The target is a Dabb family protein from Desulfomicrobiaceae.

Target sequence: MIGHIVMWTLKPEVDGKSAAENAAVMKSMLDALPTAIDVIQDFHVSTRMMATNMEVEVLLFSTFATEEDLDAYQRHPEHQKCVDFIRSVVASRKFVDYHF

Starting nanobody binder, numbered sequentially along its chain: QVQLQESGGGLVQPGGSLRLSCAASGDFSSIHAVGWYRQAPGHQRELVAVKLQLIGTTYTESVKGRFTISRDNARKMVYLQMNSLKPEDTAVYYCNARSTDSGSPRVKRYDYWGQGTQVTVSS

Here is the predicted structure of the unmutated complex.
Amino acid sequence: MIGHIVMWTLKPEVDGKSAAENAAVMKSMLDALPTAIDVIQDFHVSTRMMATNMEVEVLLFSTFATEEDLDAYQRHPEHQKCVDFIRSVVASRKFVDYHF
Amino acid sequence: QVQLQESGGGLVQPGGSLRLSCAASGDFSSIHAVGWYRQAPGHQRELVAVKLQLIGTTYTESVKGRFTISRDNARKMVYLQMNSLKPEDTAVYYCNARSTDSGSPRVKRYDYWGQGTQVTVSS
């Protein structure tokens, strides 16, 4: 089993939209991916951090059966469309891929 | 839960146009993907168009530029505008909606289908 966790901070404003507005769009786009990408086992996107010692505005928690499935997810055309938007609004990205 | 009902099918001449409608009832706001599929006699059901919320739209190559899928959340409607119709477009057209359970990180996928509407393009 593979865990894939991603944490983003966003630019304060892009094309007249705030970080909060772009975080909501980003969550809505990511939440659609499980309908198109069958290798996703667990998937949760949050914009509502309870507590953190990091700057995190969007968090993704996900799991996959194998490393091959994680690679298929990352290469999937629908995922790539999300990545294009994310790159336009993200200030920083941190991730952890882990075995369990 | 979502129920889907198609309308707008019929008989049309080559080069003509039809607009298919799909009325949704129930929790349409939970639907992340809407689509149209078709099945011709002797063939498997094939994708025509799919629209993922905010991500974008994909069309099968044979309808690209002729067909347009759209979604109206306020009216709970999905549409397929079909222009420049050809005899090979003759099929039963099915509305599809897809959702996942938002109450758990564990992905559970739900597909909803209409009963289908016949489109016949006479040569």
């Amino acid at each position: 089993m593979i865990g894939h966790i991603v944490m983003w901070t966003l630019k304060p404003e892009v094309d007249g939209k705030s970080a909060a507005e772009n975080a909501a769009v980003m969550k809505s786009m990511l939440d659609a991916l499980p309908t198109a990408i069958d290798v996703i086992q667990d998937f949760h996107v949050s914009t509502r951090m309870m507590a953190t010692n990091m700057e995190v505005e969007v968090l993704l928690f996900s799991t996959f059966a194998t490393e091959e499935d994680l690679d298929a997810y990352q290469r999937h055309p629908e995922h790539q469309k999300c990545v294009d938007f994310i790159r336009s609004v993200v200030a920083s990205r941190k991730f952890v891929d882990y075995h369990f | 839960q979502v129920q889907l009902q198609e309308s707008g099918g019929g008989l049309v001449q080559p080069g003509g146009s039809l607009r298919l409608s799909c009325a949704a009832s129930g929790d349409f706001s939970s639907i992340h993907a809407v689509g149209w599929y078709r099945q011709a006699p002797g063939h498997q059901r094939e994708l025509v168009a799919v629209k993922l919320q905010l991500i974008g739209t994909t069309y099968t190559e044979s309808v690209k530029g002729r067909f347009t899928i759209s979604r109206d959340n306020a009216r709970k409607m999905v549409y397929l505008q079909m222009n420049s119709l050809k005899p090979e477009d003759t099929a039963v057209y099915y509305c599809n909606a897809r959702s996942t359970d938002s109450g758990s990180p564990r992905v559970k996928r739900y597909d909803y289908w209409g009963q289908g509407t016949q489109v016949t393009v006479s040569s």

All structures and binding effects described here are predicted by computation; none is measured experimentally.

## Variant 1: H32Q/A33T/P105I

In the binder's CDR1, H32 lies against target D31, A32 and T35, while A33 grazes T35. In CDR3, P105 contacts target F61 and forms a backbone hydrogen bond with F43. The triple mutant is predicted to bind more tightly than the starting design and becomes the running best. Q32 adds a hydrogen bond to the target's D31 backbone, T33 adds one to T35, and I105 extends its contacts to D42 and H44. Any of these could contribute.

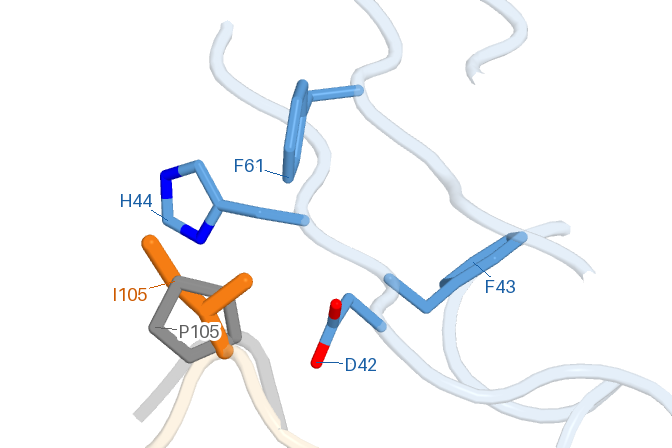
P105I beside target D42, F43, H44 and F61, with the old side chain gray, the new one orange and target residues blue. Dashes in these pictures mark polar contacts in a single prediction; the text counts only contacts that most of the models share.

## Variant 2: Q32N/T100Y/I105P

This variant shortens Q32, which bonds to target D31, enlarges T100, which rests on target P34, and restores proline beside the target's strands. The mutations are predicted to destabilize the complex severely and are discarded. No reliable binding geometry emerges, so lost reach at 32 and crowding at 100 remain conjectures.

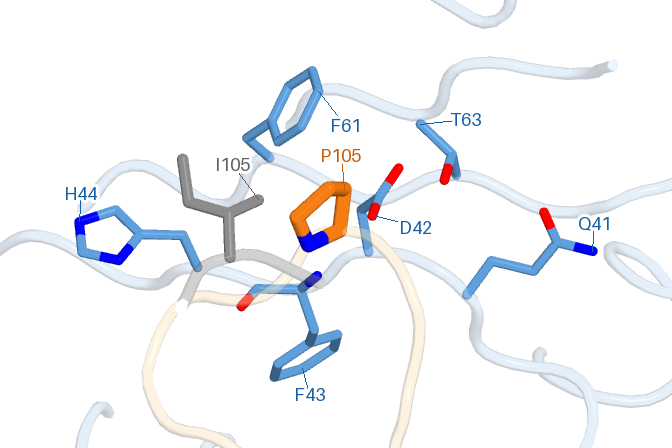
I105P, overlaid on the earlier pose, near target Q41 to H44 and F61.

## Variant 3: I55A/R98S/R106F

Binder I55 in CDR2 sits among target M29, L33, K81 and C82; in CDR3, R98 touches target T35 and R106 forms a salt bridge with D42. Against the running best, predicted affinity falls sharply, and the variant is dropped. The complex cannot be modelled with confidence. Losing nonpolar bulk and two positive charges could each be costly.

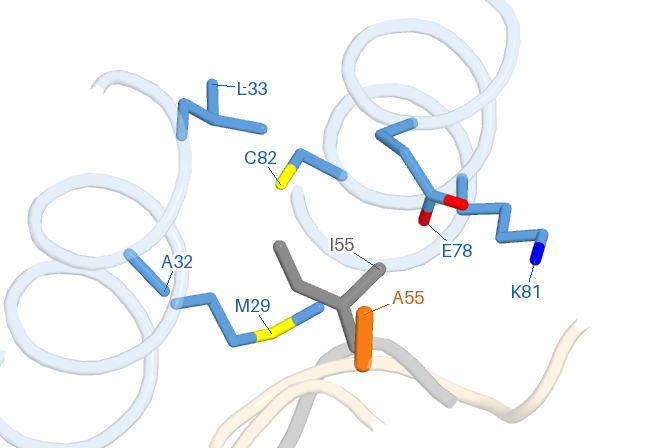
I55A, overlaid on the earlier pose, among target M29, L33, K81 and C82.

## Variant 4: T58S

The CDR2 residue T58 hydrogen-bonds to target E78 and K81. The serine variant is predicted to be indistinguishable from the running best, which stands. Both bonds survive, suggesting that the hydroxyl matters more than threonine's methyl group.

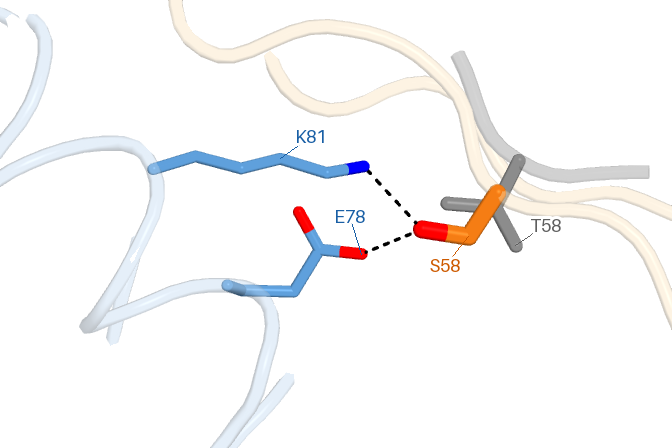
T58S beside target E78 and K81.

## Variant 5: I55L

Leucine moves the branch point of the side chain that contacts target M29, L33, K81 and C82. The mutation destabilizes the modelled complex and is not kept. L55 loses target L33, and binder R109 loses a hydrogen bond to the D38 backbone, although binder L52 gains target A32. Isoleucine may fill the site better in this setting.

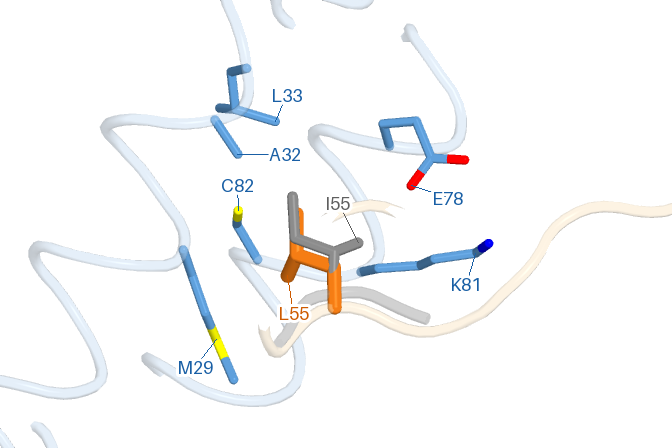
I55L among target M29, L33, K81 and C82.

## Variant 6: L52N

Binder L52, in CDR2, rests against target A36 and E78. Relative to the running best, asparagine greatly lowers predicted affinity and is rejected. No dependable pose remains. A plausible reason is that an amide gives up nonpolar contact and sheds water without finding hydrogen-bond partners.

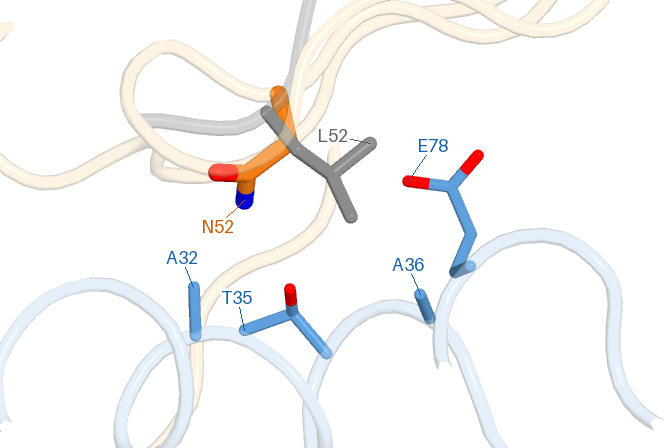
L52N near target A32, T35, A36 and E78.

## Variant 7: L54F/I55F/R106Y

Aromatic rings replace binder L54, which touches target M29, its neighbour I55, which lies between two target helices, and R106, the partner of target D42. Binding is predicted to be far looser, so the running best stays. Without a trustworthy pose, crowding near M29 cannot be distinguished from loss of the salt bridge.

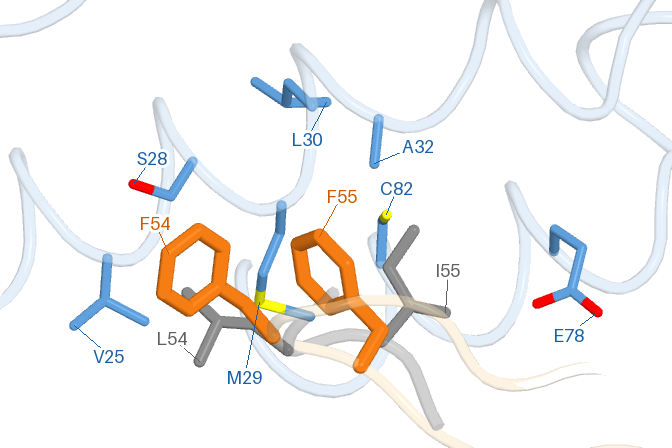
L54F and I55F, overlaid on the earlier pose, near target V25, S28, M29 and C82.

## Variant 8: T57P

T57, in CDR2, makes only glancing contact with target K81. Proline is predicted to stabilize the complex and enters the running best. The backbone at 57 now hydrogen-bonds to K81, binder Q53 bonds to the target's S28 backbone, and L52 reaches target A32 and L33, while I55 loses L33. Proline restricts backbone rotation and may hold the loop in a better-fitting shape.

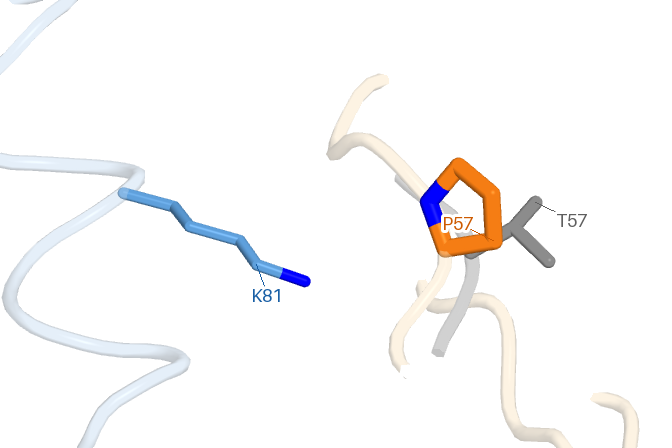
T57P beside target K81.

## Variant 9: V50I/I55L/S102T

In the binder, V50 skims target E78, I55 contacts M29, K81 and C82, and S102 in CDR3 has no persistent partner. The combination raises predicted affinity over the running best, and all three mutations are carried forward. Their contacts are essentially unchanged, and the only addition is closer contact between binder T33 and target T35, which leaves the gain largely unexplained.

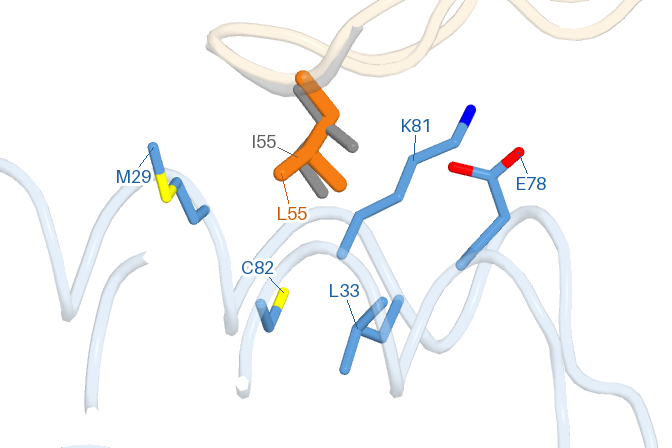
I55L near target M29, L33, K81 and C82.

## Variant 10: G56R

G56, in CDR2, has no side chain and bonds to target K81 through its backbone. The arginine variant is predicted to bind more tightly and becomes the running best. R56 keeps that bond, lies along K81 and forms a salt bridge with target D84, while binder L54 gains contact with S28. Arginine's length probably lets it combine side-chain contact with a charge pair.

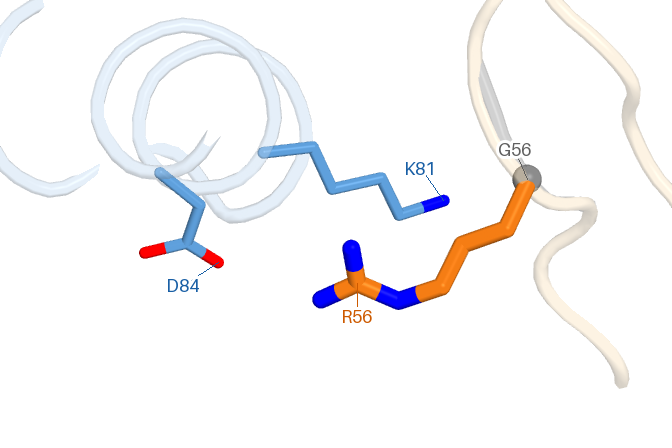
G56R beside target K81 and D84.

## Variant 11: L55I

Isoleucine returns to the position where leucine touches target M29, K81 and C82. The modelled complex is about as stable as before, so L55 stays. I55 touches the same residues. Its earlier advantage may have depended on reaching target L33, which binder L52 has covered since T57P.

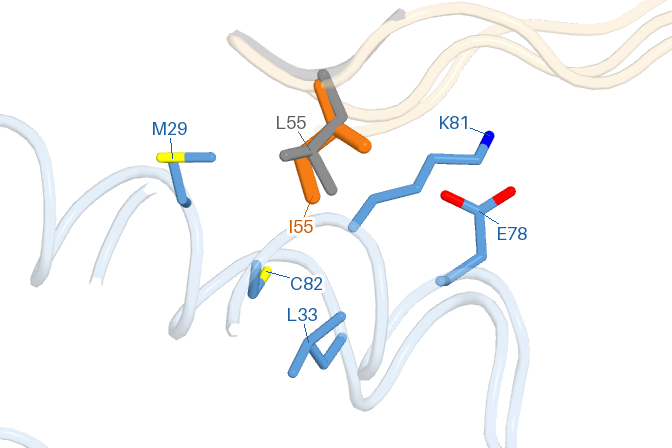
L55I near target M29, L33, K81 and C82.

## Variant 12: L52F/I105L/R106Y

Binder L52 now contacts target A32, L33, A36 and E78; I105 lies over D42, H44 and F61; and R106 pairs with D42. Predicted affinity drops far below that of the running best, which is retained. No convincing pose is found. Phenylalanine may overfill the site at 52, and tyrosine cannot supply the salt bridge, but no mutation is isolated.

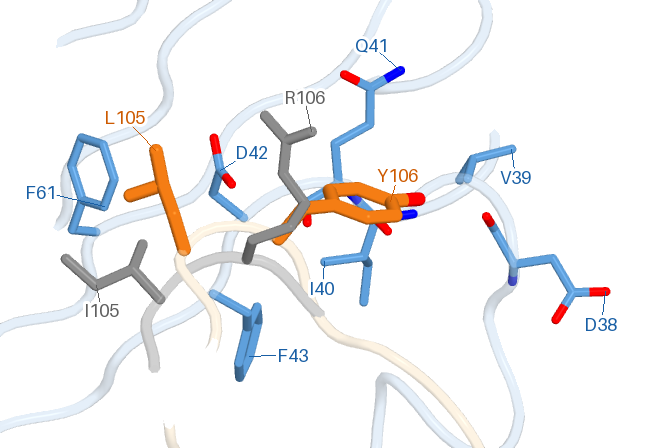
I105L and R106Y, overlaid on the earlier pose, near target Q41, D42, F43 and F61.

## Variant 13: I50N/L54T/T58M

All three mutations fall in CDR2, where I50 brushes target E78, L54 covers V25, S28 and M29, and T58 bonds to E78 and K81. The variant is predicted to bind far more loosely and is set aside. Its placement on the target is uncertain. Methionine lacks the hydroxyl that serine preserved, and the other two mutations reduce nonpolar surface, so several causes are possible.

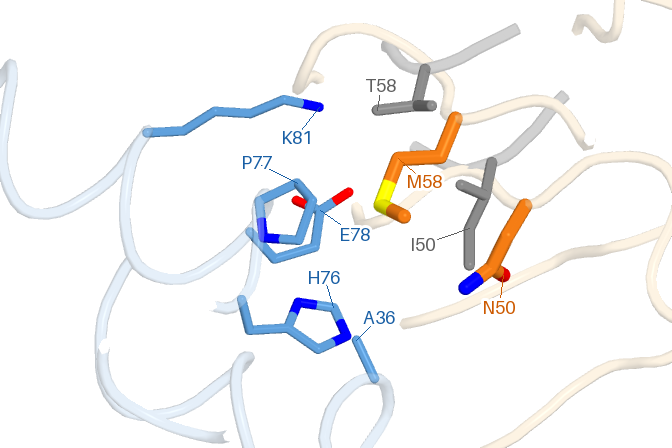
T58M and I50N near target A36, E78 and K81.

## Variant 14: Q32A

Binder Q32 hydrogen-bonds to the target's D31 backbone and touches its A32 and T35. Truncation is predicted to destabilize the complex, and glutamine is kept. The new alanine reaches only target A32, and binder T33 also loses some contact with T35. Glutamine's length and amide thus both appear useful.

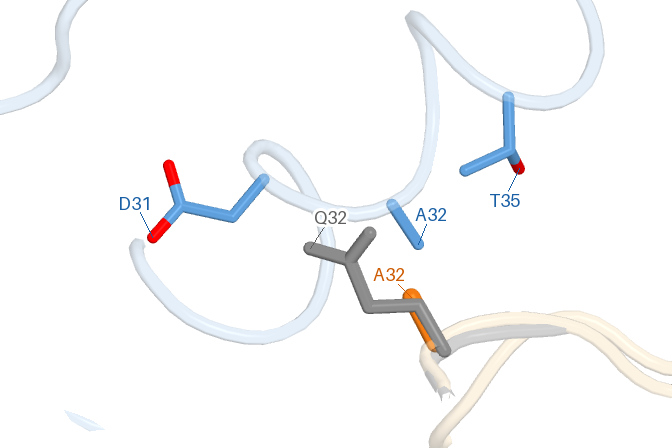
Q32A beside target D31, A32 and T35.

## Variant 15: L55I/R56G/I105P

Three binder positions revert to their starting residues: L55 against target M29, K81 and C82, R56 against K81 and D84, and I105 against D42, H44 and F61. Predicted affinity is lower than in the running best, and the reversions are not adopted. Backbone bonds persist, but G56 loses the D84 salt bridge and P105 the contact with D42. The single mutants point to R56G rather than L55I, while the share of I105P is unresolved.

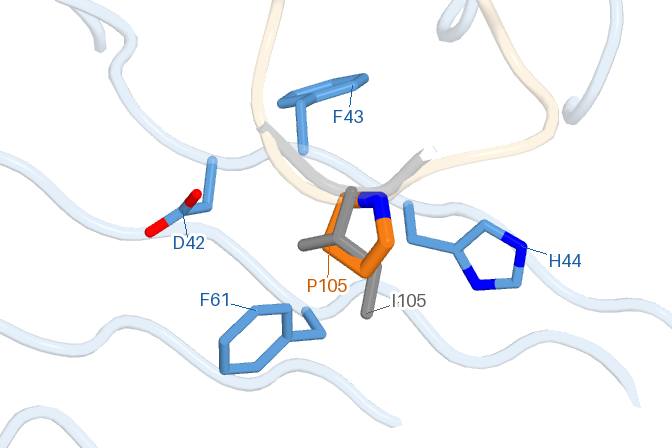
I105P beside target D42, F43, H44 and F61.

## Variant 16: S99G

S99, in CDR3, only just reaches target T35. Glycine leaves predicted binding about the same, and serine is retained. The contact remains marginal, suggesting that this side chain contributes little.

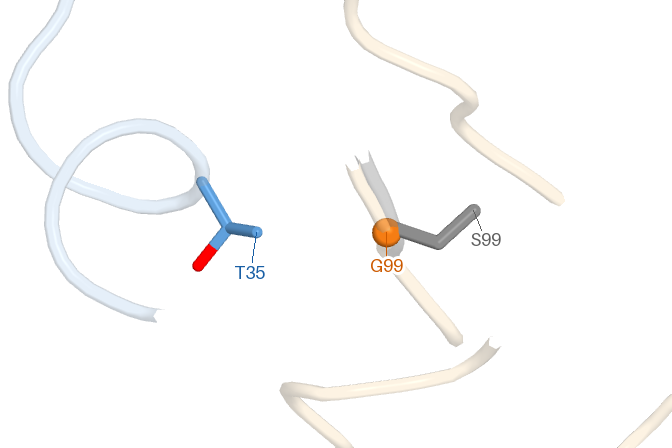
S99G beside target T35.

## What the predictions favor

The best design overall is variant 10, which carries H32Q/A33T/V50I/I55L/G56R/T57P/S102T/P105I. It has a confidently modelled interface and is predicted to bind far better than the starting nanobody.

Its sequence is: QVQLQESGGGLVQPGGSLRLSCAASGDFSSIQTVGWYRQAPGHQRELVAIKLQLLRPTYTESVKGRFTISRDNARKMVYLQMNSLKPEDTAVYYCNARSTDTGSIRVKRYDYWGQGTQVTVSS

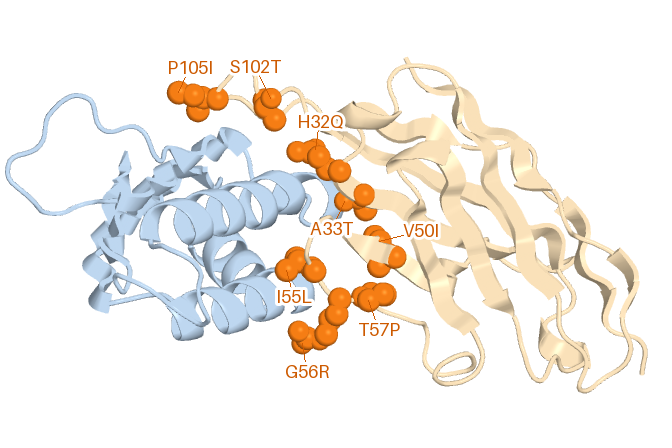
The final complex, with the target pale blue, the binder pale orange and side chains that differ from the start as orange spheres.

Against the target's helices, the predictions favor medium-sized aliphatic side chains in CDR2: leucine at 52 and 54, and leucine or isoleucine at 55 once proline occupies 57. Polar groups surround this patch, with binder Q53 bonding to target S28, arginine at 56 pairing with D84, and a small hydroxyl side chain at 58 serving E78 and K81. In CDR1, glutamine at 32 reaches the target's D31 backbone, and threonine at 33 bonds to T35.

In CDR3, binder I105 and V107 form backbone bonds with target F43 and Q41 and cover the neighbouring side chains. Binder R98 engages target T35, R106 pairs with D42, and R109 bonds to the backbone of P34, I37, D38 and I40, although none of these CDR3 residues is tested alone.

The clearest changes to avoid are a polar asparagine at 52 and truncation at 32. Aromatic residues at 52, 54, 55, 100 and 106 appear only in combinations with much weaker predicted binding, which warrants caution without establishing the cost of any one.